The starting design is a minibinder of 73 residues that rests mainly with its second and fourth helices against a loop-rich face of its target, the low molecular weight protein arginine phosphatase from Chryseomicrobium (possibly one domain of it). The structures and binding effects described here are all computed, and none has been measured.

Target sequence: MNILFVCTGNTCRSPMAAAIWRELEGVEIQSAGVYAIHGADMSYHAKQALAEKGVDASHASQPVTADLLDWADVVLTMTTSHKHALLHAYPENRDKVHTYSEFADPENAFEIADPFGGNLQDYQFTLYQLEQLQQKALHRLHLHNDKN

Starting binder: GREELDRMLARVGDEMLARLRRGERVFDVQLEGMQAIQRQATPEDWRLLHEEYGSYDAFVEAFNAELLRRLAQ

The two are predicted to dock like this:
């Protein structure tokens, strides 16, 4: 299963989501940004939060492209604004694009807040949200984290 | 400073608007405009933007909404 995580700049939220999902077997993971440059590293506090959990933070930013959307089986955005931007630009992909929270928990969907410009605690909270959504998404996909 | 940030944002916005009026695709113009801001903005510029908008997402939404409002005029 090919999963694409999407945020704005692909330096905070979507690369952290991708990092924790890459530890799983049976999935192929990429991340991108609606308005990302190529080749930017993950933000410093995102790397710190992942390092505290022993998770590899290797990353280079990229914008969303038609090729990435074709590669993906599922596209998970951090916010409804990301989702709407993708659907406006790539309307043929509407059936595979969801917000991450609505995909994981459709009855209690929420916007994953942008931690950019914040402190380490803001990134730790965001990472916590991404992990909670991961557990719910794995349950719905009938997938298990063998490294628990 | 703030004056230099405002001049940069105005320059990028005016260029984006001209491209949209020539019929370039909205998503491509928005992407390339945001990329231009990201390459030019200093850490102080990001601090000022964060003070005003509260987040990068909020800034991006406001900037693009204003751009599209100008296009509709």
């Amino acid at each position: 299963m090919n999963i694409l995580f999407v945020c704005t700049g692909n330096t905070c939220r979507s690369p952290m989501a991708a990092a924790i999902w890459r530890e799983l077997e049976g999935v192929e993971i990429q991340s991108a940004g609606v308005y990302a440059i190529h080749g930017a590293d993950m933000s410093y506090h995102a790397k710190q939060a992942l390092a505290e959990k022993g998770v590899d933070a290797s990353h280079a930013s990229q914008p969303v492209t038609a090729d990435l959307l074709d590669w993906a089986d599922v596209v998970l955005t951090m916010t409804t604004s990301h989702k709407h931007a993708l659907l406006h630009a790539y309307p043929e992909n509407r059936d595979k694009v969801h917000t991450y929270s609505e995909f994981a928990d459709p009855e209690n969907a929420f916007e994953i807040a942008d931690p950019f410009g914040g402190n380490l605690q803001d990134y730790q909270f965001t990472l916590y949200q991404l992990e909670q959504l991961q557990q719910k998404a794995l349950h719905r996909l009938h997938l298990h984290n063998d490294k628990n | 400073g703030r004056e230099e940030l405002d001049r940069m944002l105005a320059r990028v916005g005016d260029e984006m608007l001209a491209r949209l009026r020539r019929g370039e695709r909205v998503f491509d113009v928005q992407l390339e405009g945001m990329q231009a801001i990201q390459r030019q903005a200093t850490p102080e510029d990001w601090r000022l933007l964060h003070e005003e908008y509260g987040s990068y997402d909020a800034f991006v939404e406001a900037f693009n909404a204003e751009l599209l409002r100008r296009l509709a005029q």

The binder's Q30, L31, M34 and V60 surround target Y35, while its Q35 and Q38 hydrogen-bond to the nearby target backbone and touch target I37. On one flank, binder R25 and F27 meet target A89. On the other, binder W46, H50, S55 and Y56 line the target loop from D114 to G117, and binder D57 reaches target T8 and R13. Each trial alters the running best, initially this design, and is compared with it.

Trial 1, S55->A + E61->Q, scores below the starting design. Binder position 55, in the loop before helix 4, still touches target D114, and Q61 keeps the glutamate's hydrogen bond to target S81. A hydroxyl and a negative charge are gone, but the contacts do not reveal which mattered.

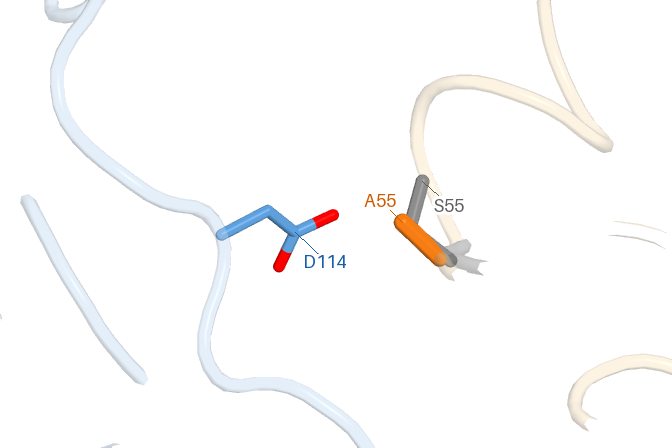
S55->A beside target D114, with the old side chain in gray, the new one in orange and target residues in blue. The close-ups each come from a single predicted structure, whose polar contacts are dashed; only those that persist from model to model count as bonds in the text.

Trial 2 makes the swap L31->F, for a large predicted loss. The leucine in helix 2 lies against target Y35 and P63, whereas the variant cannot be placed on the target with confidence. A rigid aromatic ring may be too bulky for this spot.

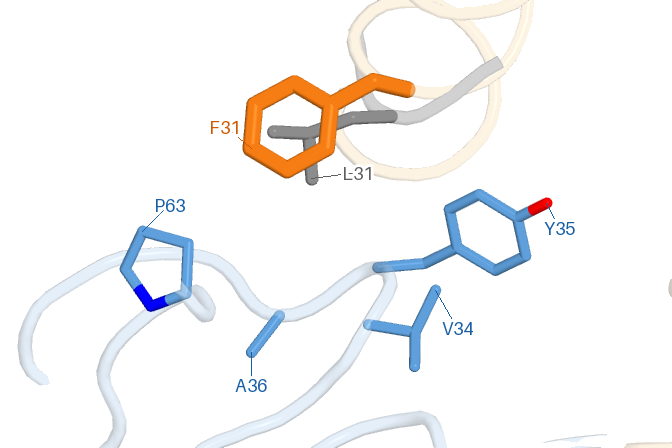
L31->F with target V34, Y35, A36 and P63.

In trial 3, M34->L + V60->I is predicted to diminish binding sharply. Both binder positions still contact target Y35, but binder Q38 loses touch with target I37. Branching at 34 or extra bulk at 60 may shift the helices, so that equally hydrophobic residues fit less well.

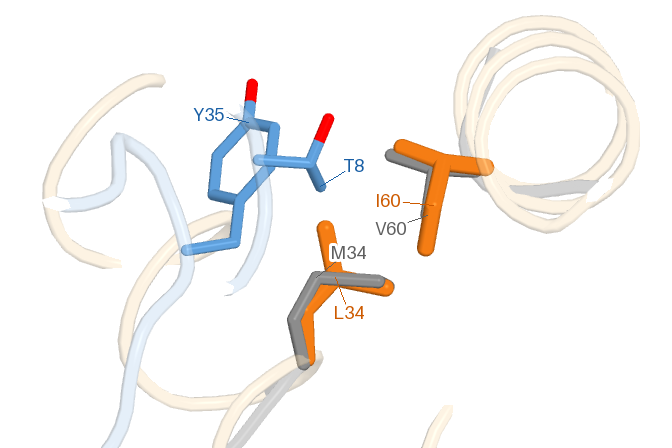
M34->L + V60->I near target T8 and Y35.

With L31->A + D57->Q, trial 4 is far less likely to bind, by the model. No reliable binding arrangement emerges. Alanine shortens the side chain that met target Y35 and P63, and glutamine removes the charge that paired with target R13. This trial cannot separate the two effects.

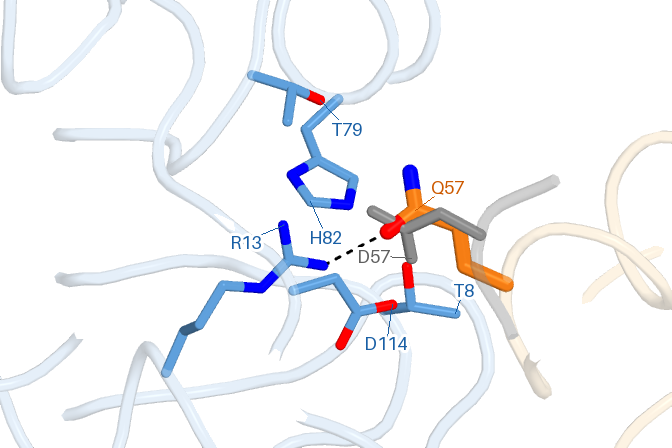
D57->Q among target T8, R13, T79, H82 and D114.

Trial 5, Q30->E + N64->L, brings a predicted gain, and both swaps enter the running best. Binder E30 hydrogen-bonds to target Y35 and lies against it, as the glutamine did. In helix 4, N64 only grazed that ring, while L64 settles onto it. The added nonpolar contact is a plausible cause, though neither swap is tested alone.

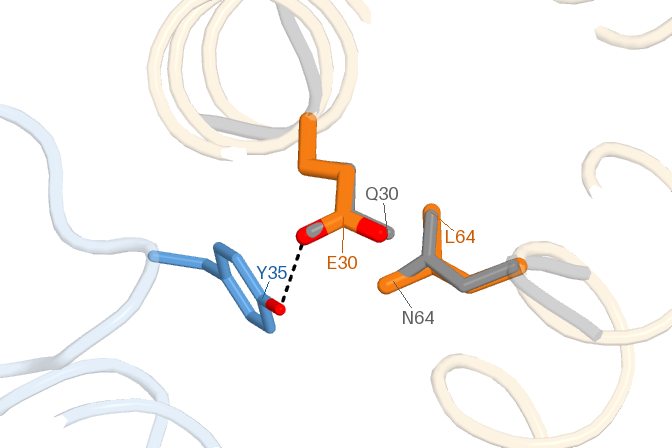
Q30->E + N64->L around target Y35.

R39->L + S55->M, in trial 6, scores far below the running best. Binder R39 had rested on target I37, and S55 on target D114. With a hydrophobic residue at each position the model finds no convincing placement, leaving no new contacts from which to assign the blame.

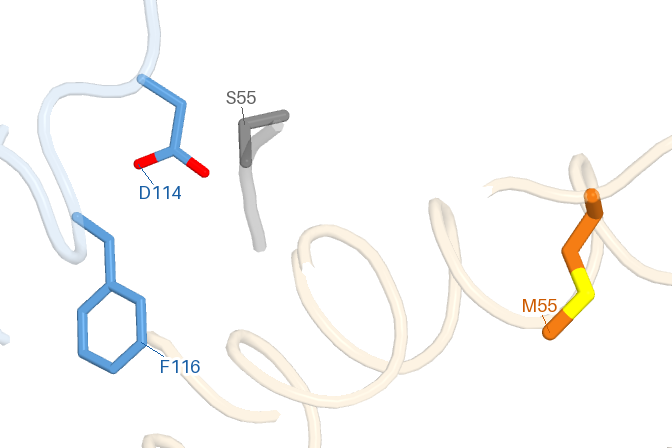
S55->M laid onto the earlier design's pose, by target D114 and F116.

Trial 7 is the single swap D57->A, and the predicted loss is large. The aspartate in helix 4 forms a salt bridge with target R13 and a hydrogen bond with target T8, while its backbone bonds to target D114. Alanine can supply neither side-chain interaction, and the position of the whole binder becomes uncertain.

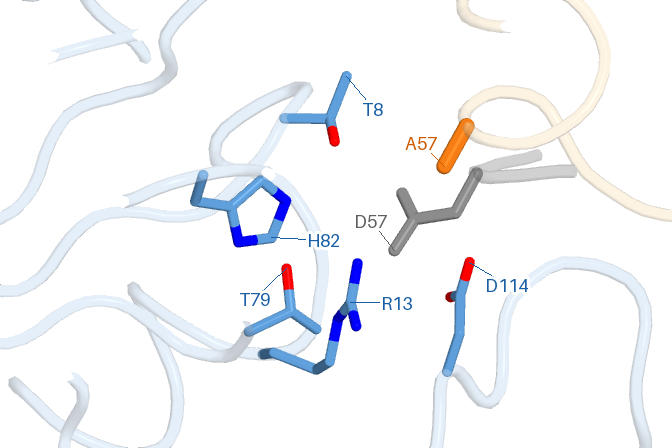
D57->A with target T8, R13, T79, H82 and D114.

Trial 8, D57->N, also scores far below the running best. Asparagine has nearly the shape of aspartate and can hydrogen-bond, yet the model again settles on no dependable complex. This points to the charge: pairing with target R13 seems to outweigh any repulsion from nearby target D114.

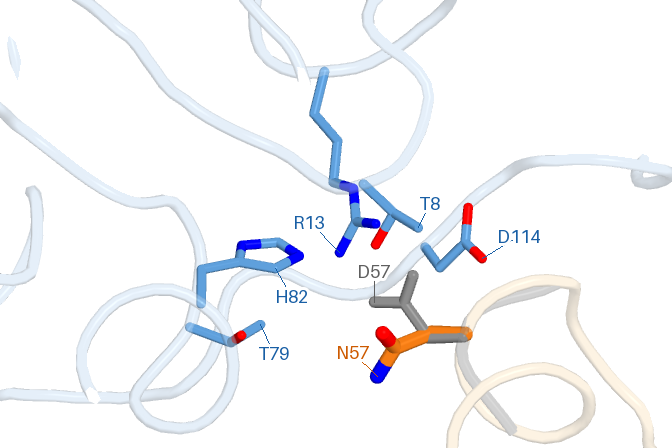
D57->N laid onto the earlier design's pose, among target T8, R13, T79, H82 and D114.

In trial 9, D57->Q is predicted to diminish binding greatly. A longer neutral amide does not stand in for the salt bridge to target R13, and the placement stays doubtful. This swap alone could therefore account for trial 4, which says little about alanine at binder position 31.

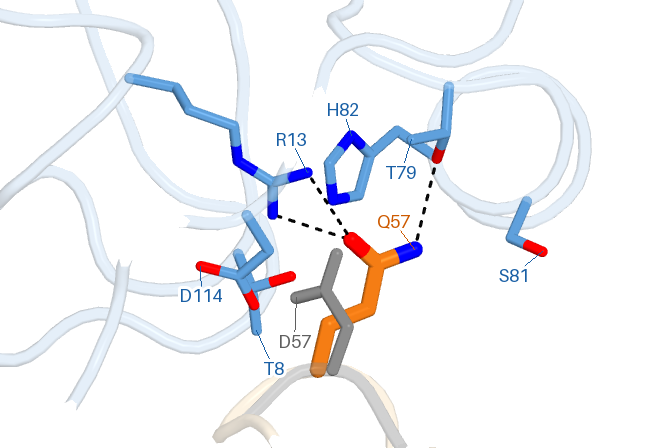
D57->Q near target T8, R13, T79, S81, H82 and D114.

Trial 10 combines M34->A + V60->L and gives a large predicted loss. Both new residues touch target Y35, but binder R25 loses its hydrogen bond to the backbone of target A89, binder L31 leaves target P63, and binder D57 no longer presses against target D114. Such scattered changes suggest that reshaping the pair beside Y35 shifts the binder as a whole.

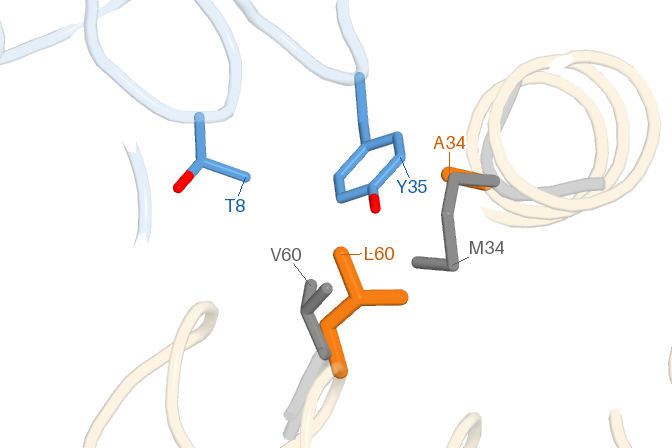
M34->A + V60->L near target T8 and Y35.

Y56->N + D57->R makes trial 11 much less likely to bind, by the model. The variant has no trustworthy placement. Asparagine gives up the ring that lay on target T8 and F116, and arginine puts a positive charge where an acid faced target R13. The charge reversal could well suffice, given the other swaps at 57.

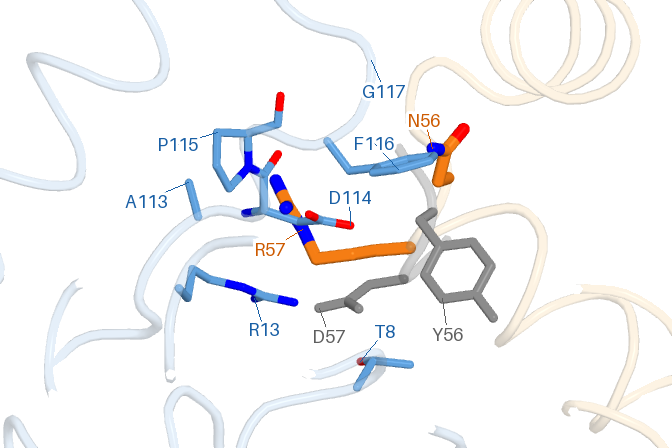
Y56->N + D57->R laid onto the earlier design's pose, with target T8, R13 and A113 through G117.

Trial 12, L31->Q + R39->Y, scores above the running best and replaces it. Binder Q31 gives up the leucine's contact with target P63, stays against target Y35, and hydrogen-bonds to the backbone of target V34 and V64. Binder Y39 takes over the arginine's contact with target I37. Elsewhere, binder R25 gains contact with target A89, and binder E61 loses its bond to target S81. An amide that satisfies backbone groups is an attractive explanation, but the tyrosine may contribute too.

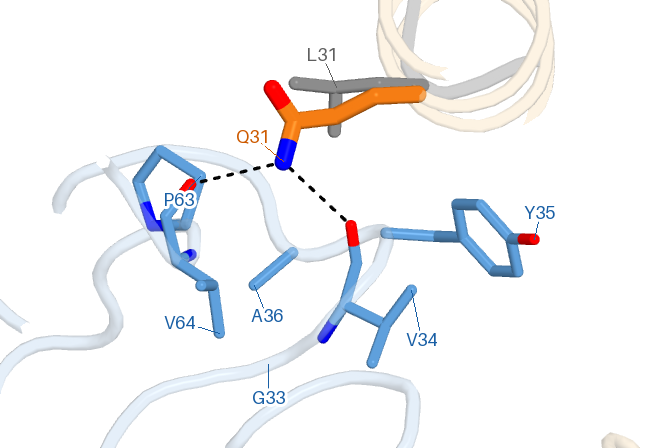
L31->Q with target G33 through A36, P63 and V64.

Trial 13 tests V60->I alone, with a predicted loss. Isoleucine still meets target Y35, but binder E30 no longer lies against that ring, hinting that one more carbon disturbs a close fit. The drop is smaller than in trial 3, so M34->L may have added harm there, although the parent designs differ.

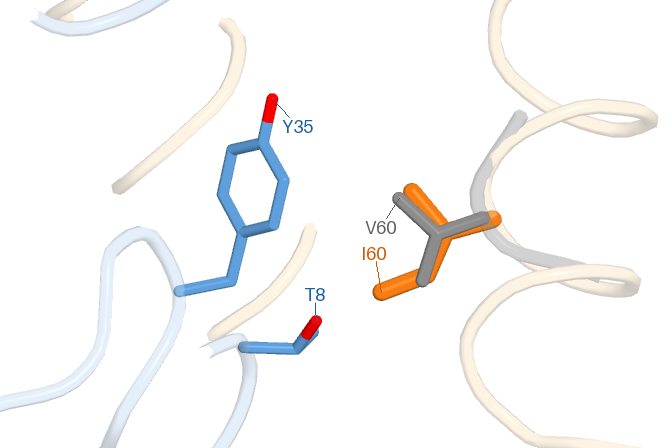
V60->I beside target T8 and Y35.

S55->L, in trial 14, is predicted to diminish binding. Leucine touches target D114 as serine did, but binder Y56 loses its backbone hydrogen bond to that residue and binder D57 loses its close fit against it. A nonpolar side chain seems a poor neighbor for this acid, consistent with the alanine and methionine variants.

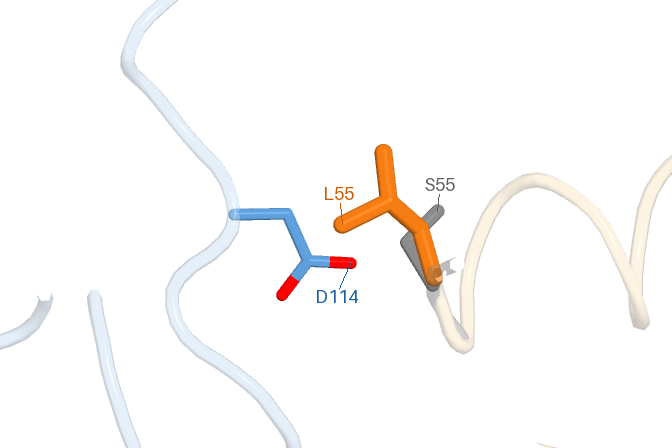
S55->L next to target D114.

Trial 15, Y56->M, is more likely to bind, by the model, and becomes the running best. Methionine keeps the tyrosine's contacts with target T8 and F116 and the backbone bond to target D114, while binder E30 slips off the ring of target Y35. The contacts do not explain the improvement; perhaps a flexible nonpolar chain fits this space more easily.

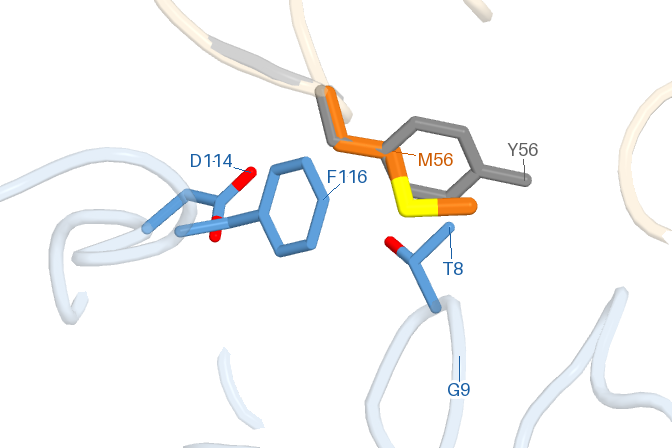
Y56->M with target T8, G9, D114 and F116.

Trial 16 pairs R25->L + M56->Y and scores far below the running best. Binder Y56 makes the same contacts as the methionine. In the loop before helix 2, however, L25 makes no lasting contact, where arginine had touched target A89 and hydrogen-bonded to its backbone. Restoring tyrosine only undoes the previous gain, so losing the arginine probably deepens the drop.

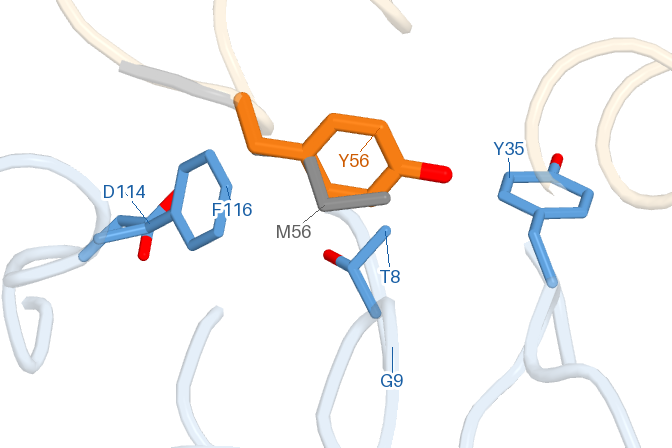
M56->Y with target T8, G9, Y35, D114 and F116.

For Q31->Y, trial 17, the predicted loss is large. Tyrosine removes the amide that bonded to the backbone of target V34 and V64, and the model cannot seat the binder with confidence. Phenylalanine fared similarly here, which suggests too little room for a ring, with or without a hydroxyl.

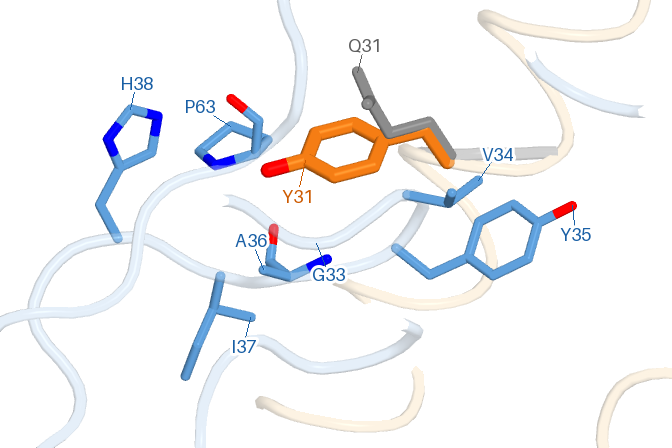
Q31->Y laid onto the earlier design's pose, by target G33 through H38 and P63.

Trial 18, D57->E + L64->S, scores below the running best. Binder E57 keeps the salt bridge to target R13 and the hydrogen bond to target T8, adding one to target H82, but the backbone bond to target D114 disappears. Binder S64 loses hold of target Y35. Binder F27 gains target L86, while binder R25, Q31 and W46 lose their close fit against target A89, Y35 and F116, respectively. Either swap could be responsible, though the milder drop than with neutral residues at 57 supports a role for the charge.

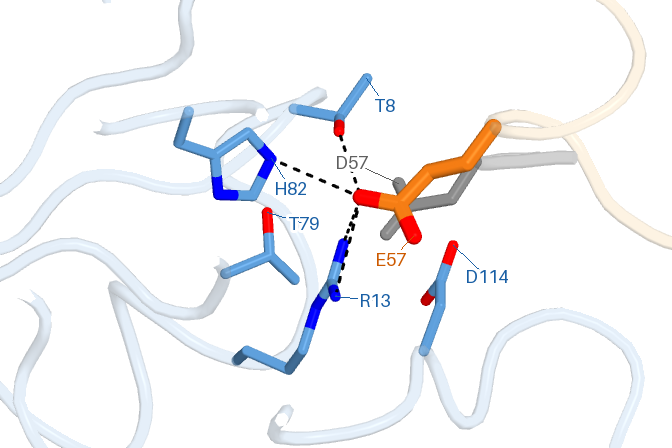
D57->E among target T8, R13, T79, H82 and D114.

In trial 19, H50->I + S55->N is predicted to boost binding, and both swaps are kept. Binder H50, in helix 3, had touched target G117 and hydrogen-bonded to the backbone of target F116. Isoleucine gives up that bond but lies against both residues. Binder N55 keeps the contact with target D114 and adds a hydrogen bond to its backbone. Nonpolar contact at the aromatic residue and a polar partner at the acid both make chemical sense, but their shares are unresolved.

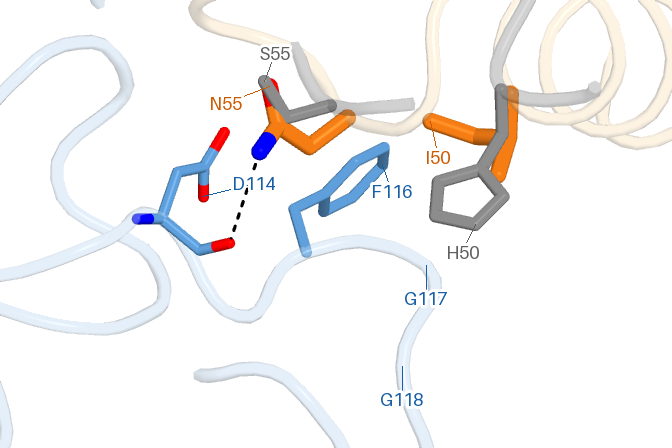
H50->I + S55->N along target D114, F116, G117 and G118.

The best design overall carries Q30->E + L31->Q + R39->Y + H50->I + S55->N + Y56->M + N64->L. It scores far above the starting design, and its interface is predicted with confidence.

Final binder: GREELDRMLARVGDEMLARLRRGERVFDVEQEGMQAIQYQATPEDWRLLIEEYGNMDAFVEAFLAELLRRLAQ

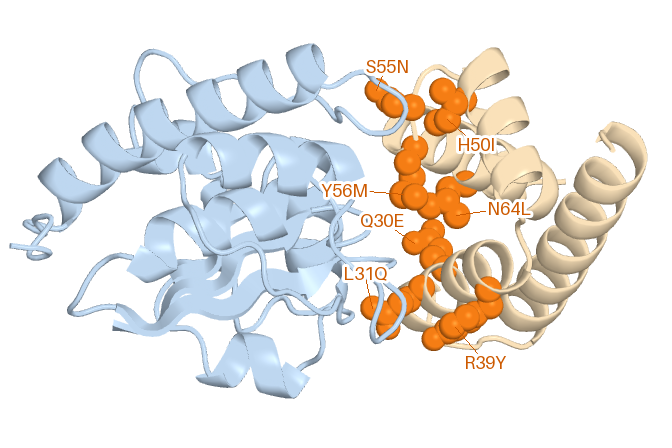
The whole final complex, with the target in pale blue, the binder in pale orange and side chains that differ from the start as orange spheres.

The predictions favor a binder that offers an acid to target R13 and T8, with aspartate at position 57 in all the best designs. Around target Y35 they favor a close nonpolar fit from binder M34, V60 and L64. They also favor side chains that hydrogen-bond to the target backbone: binder R25 to A89, Q31 to V34 and V64, Q35 to A36, Q38 to Y35, and N55 to D114. Target F116 is best served by binder M56, alongside W46 and I50, while binder Y39 covers target I37 and binder F27 covers target V34, A89 and Y90.

Of the retained swaps, only Y56->M is isolated; the others are supported as pairs, and binder F27, Q35, Q38 and W46 are never varied. The predictions argue against a neutral or positive residue at binder position 57, an aromatic ring at 31, extra bulk at 60, a nonpolar side chain at 55 and, less certainly, replacing M34 or R25.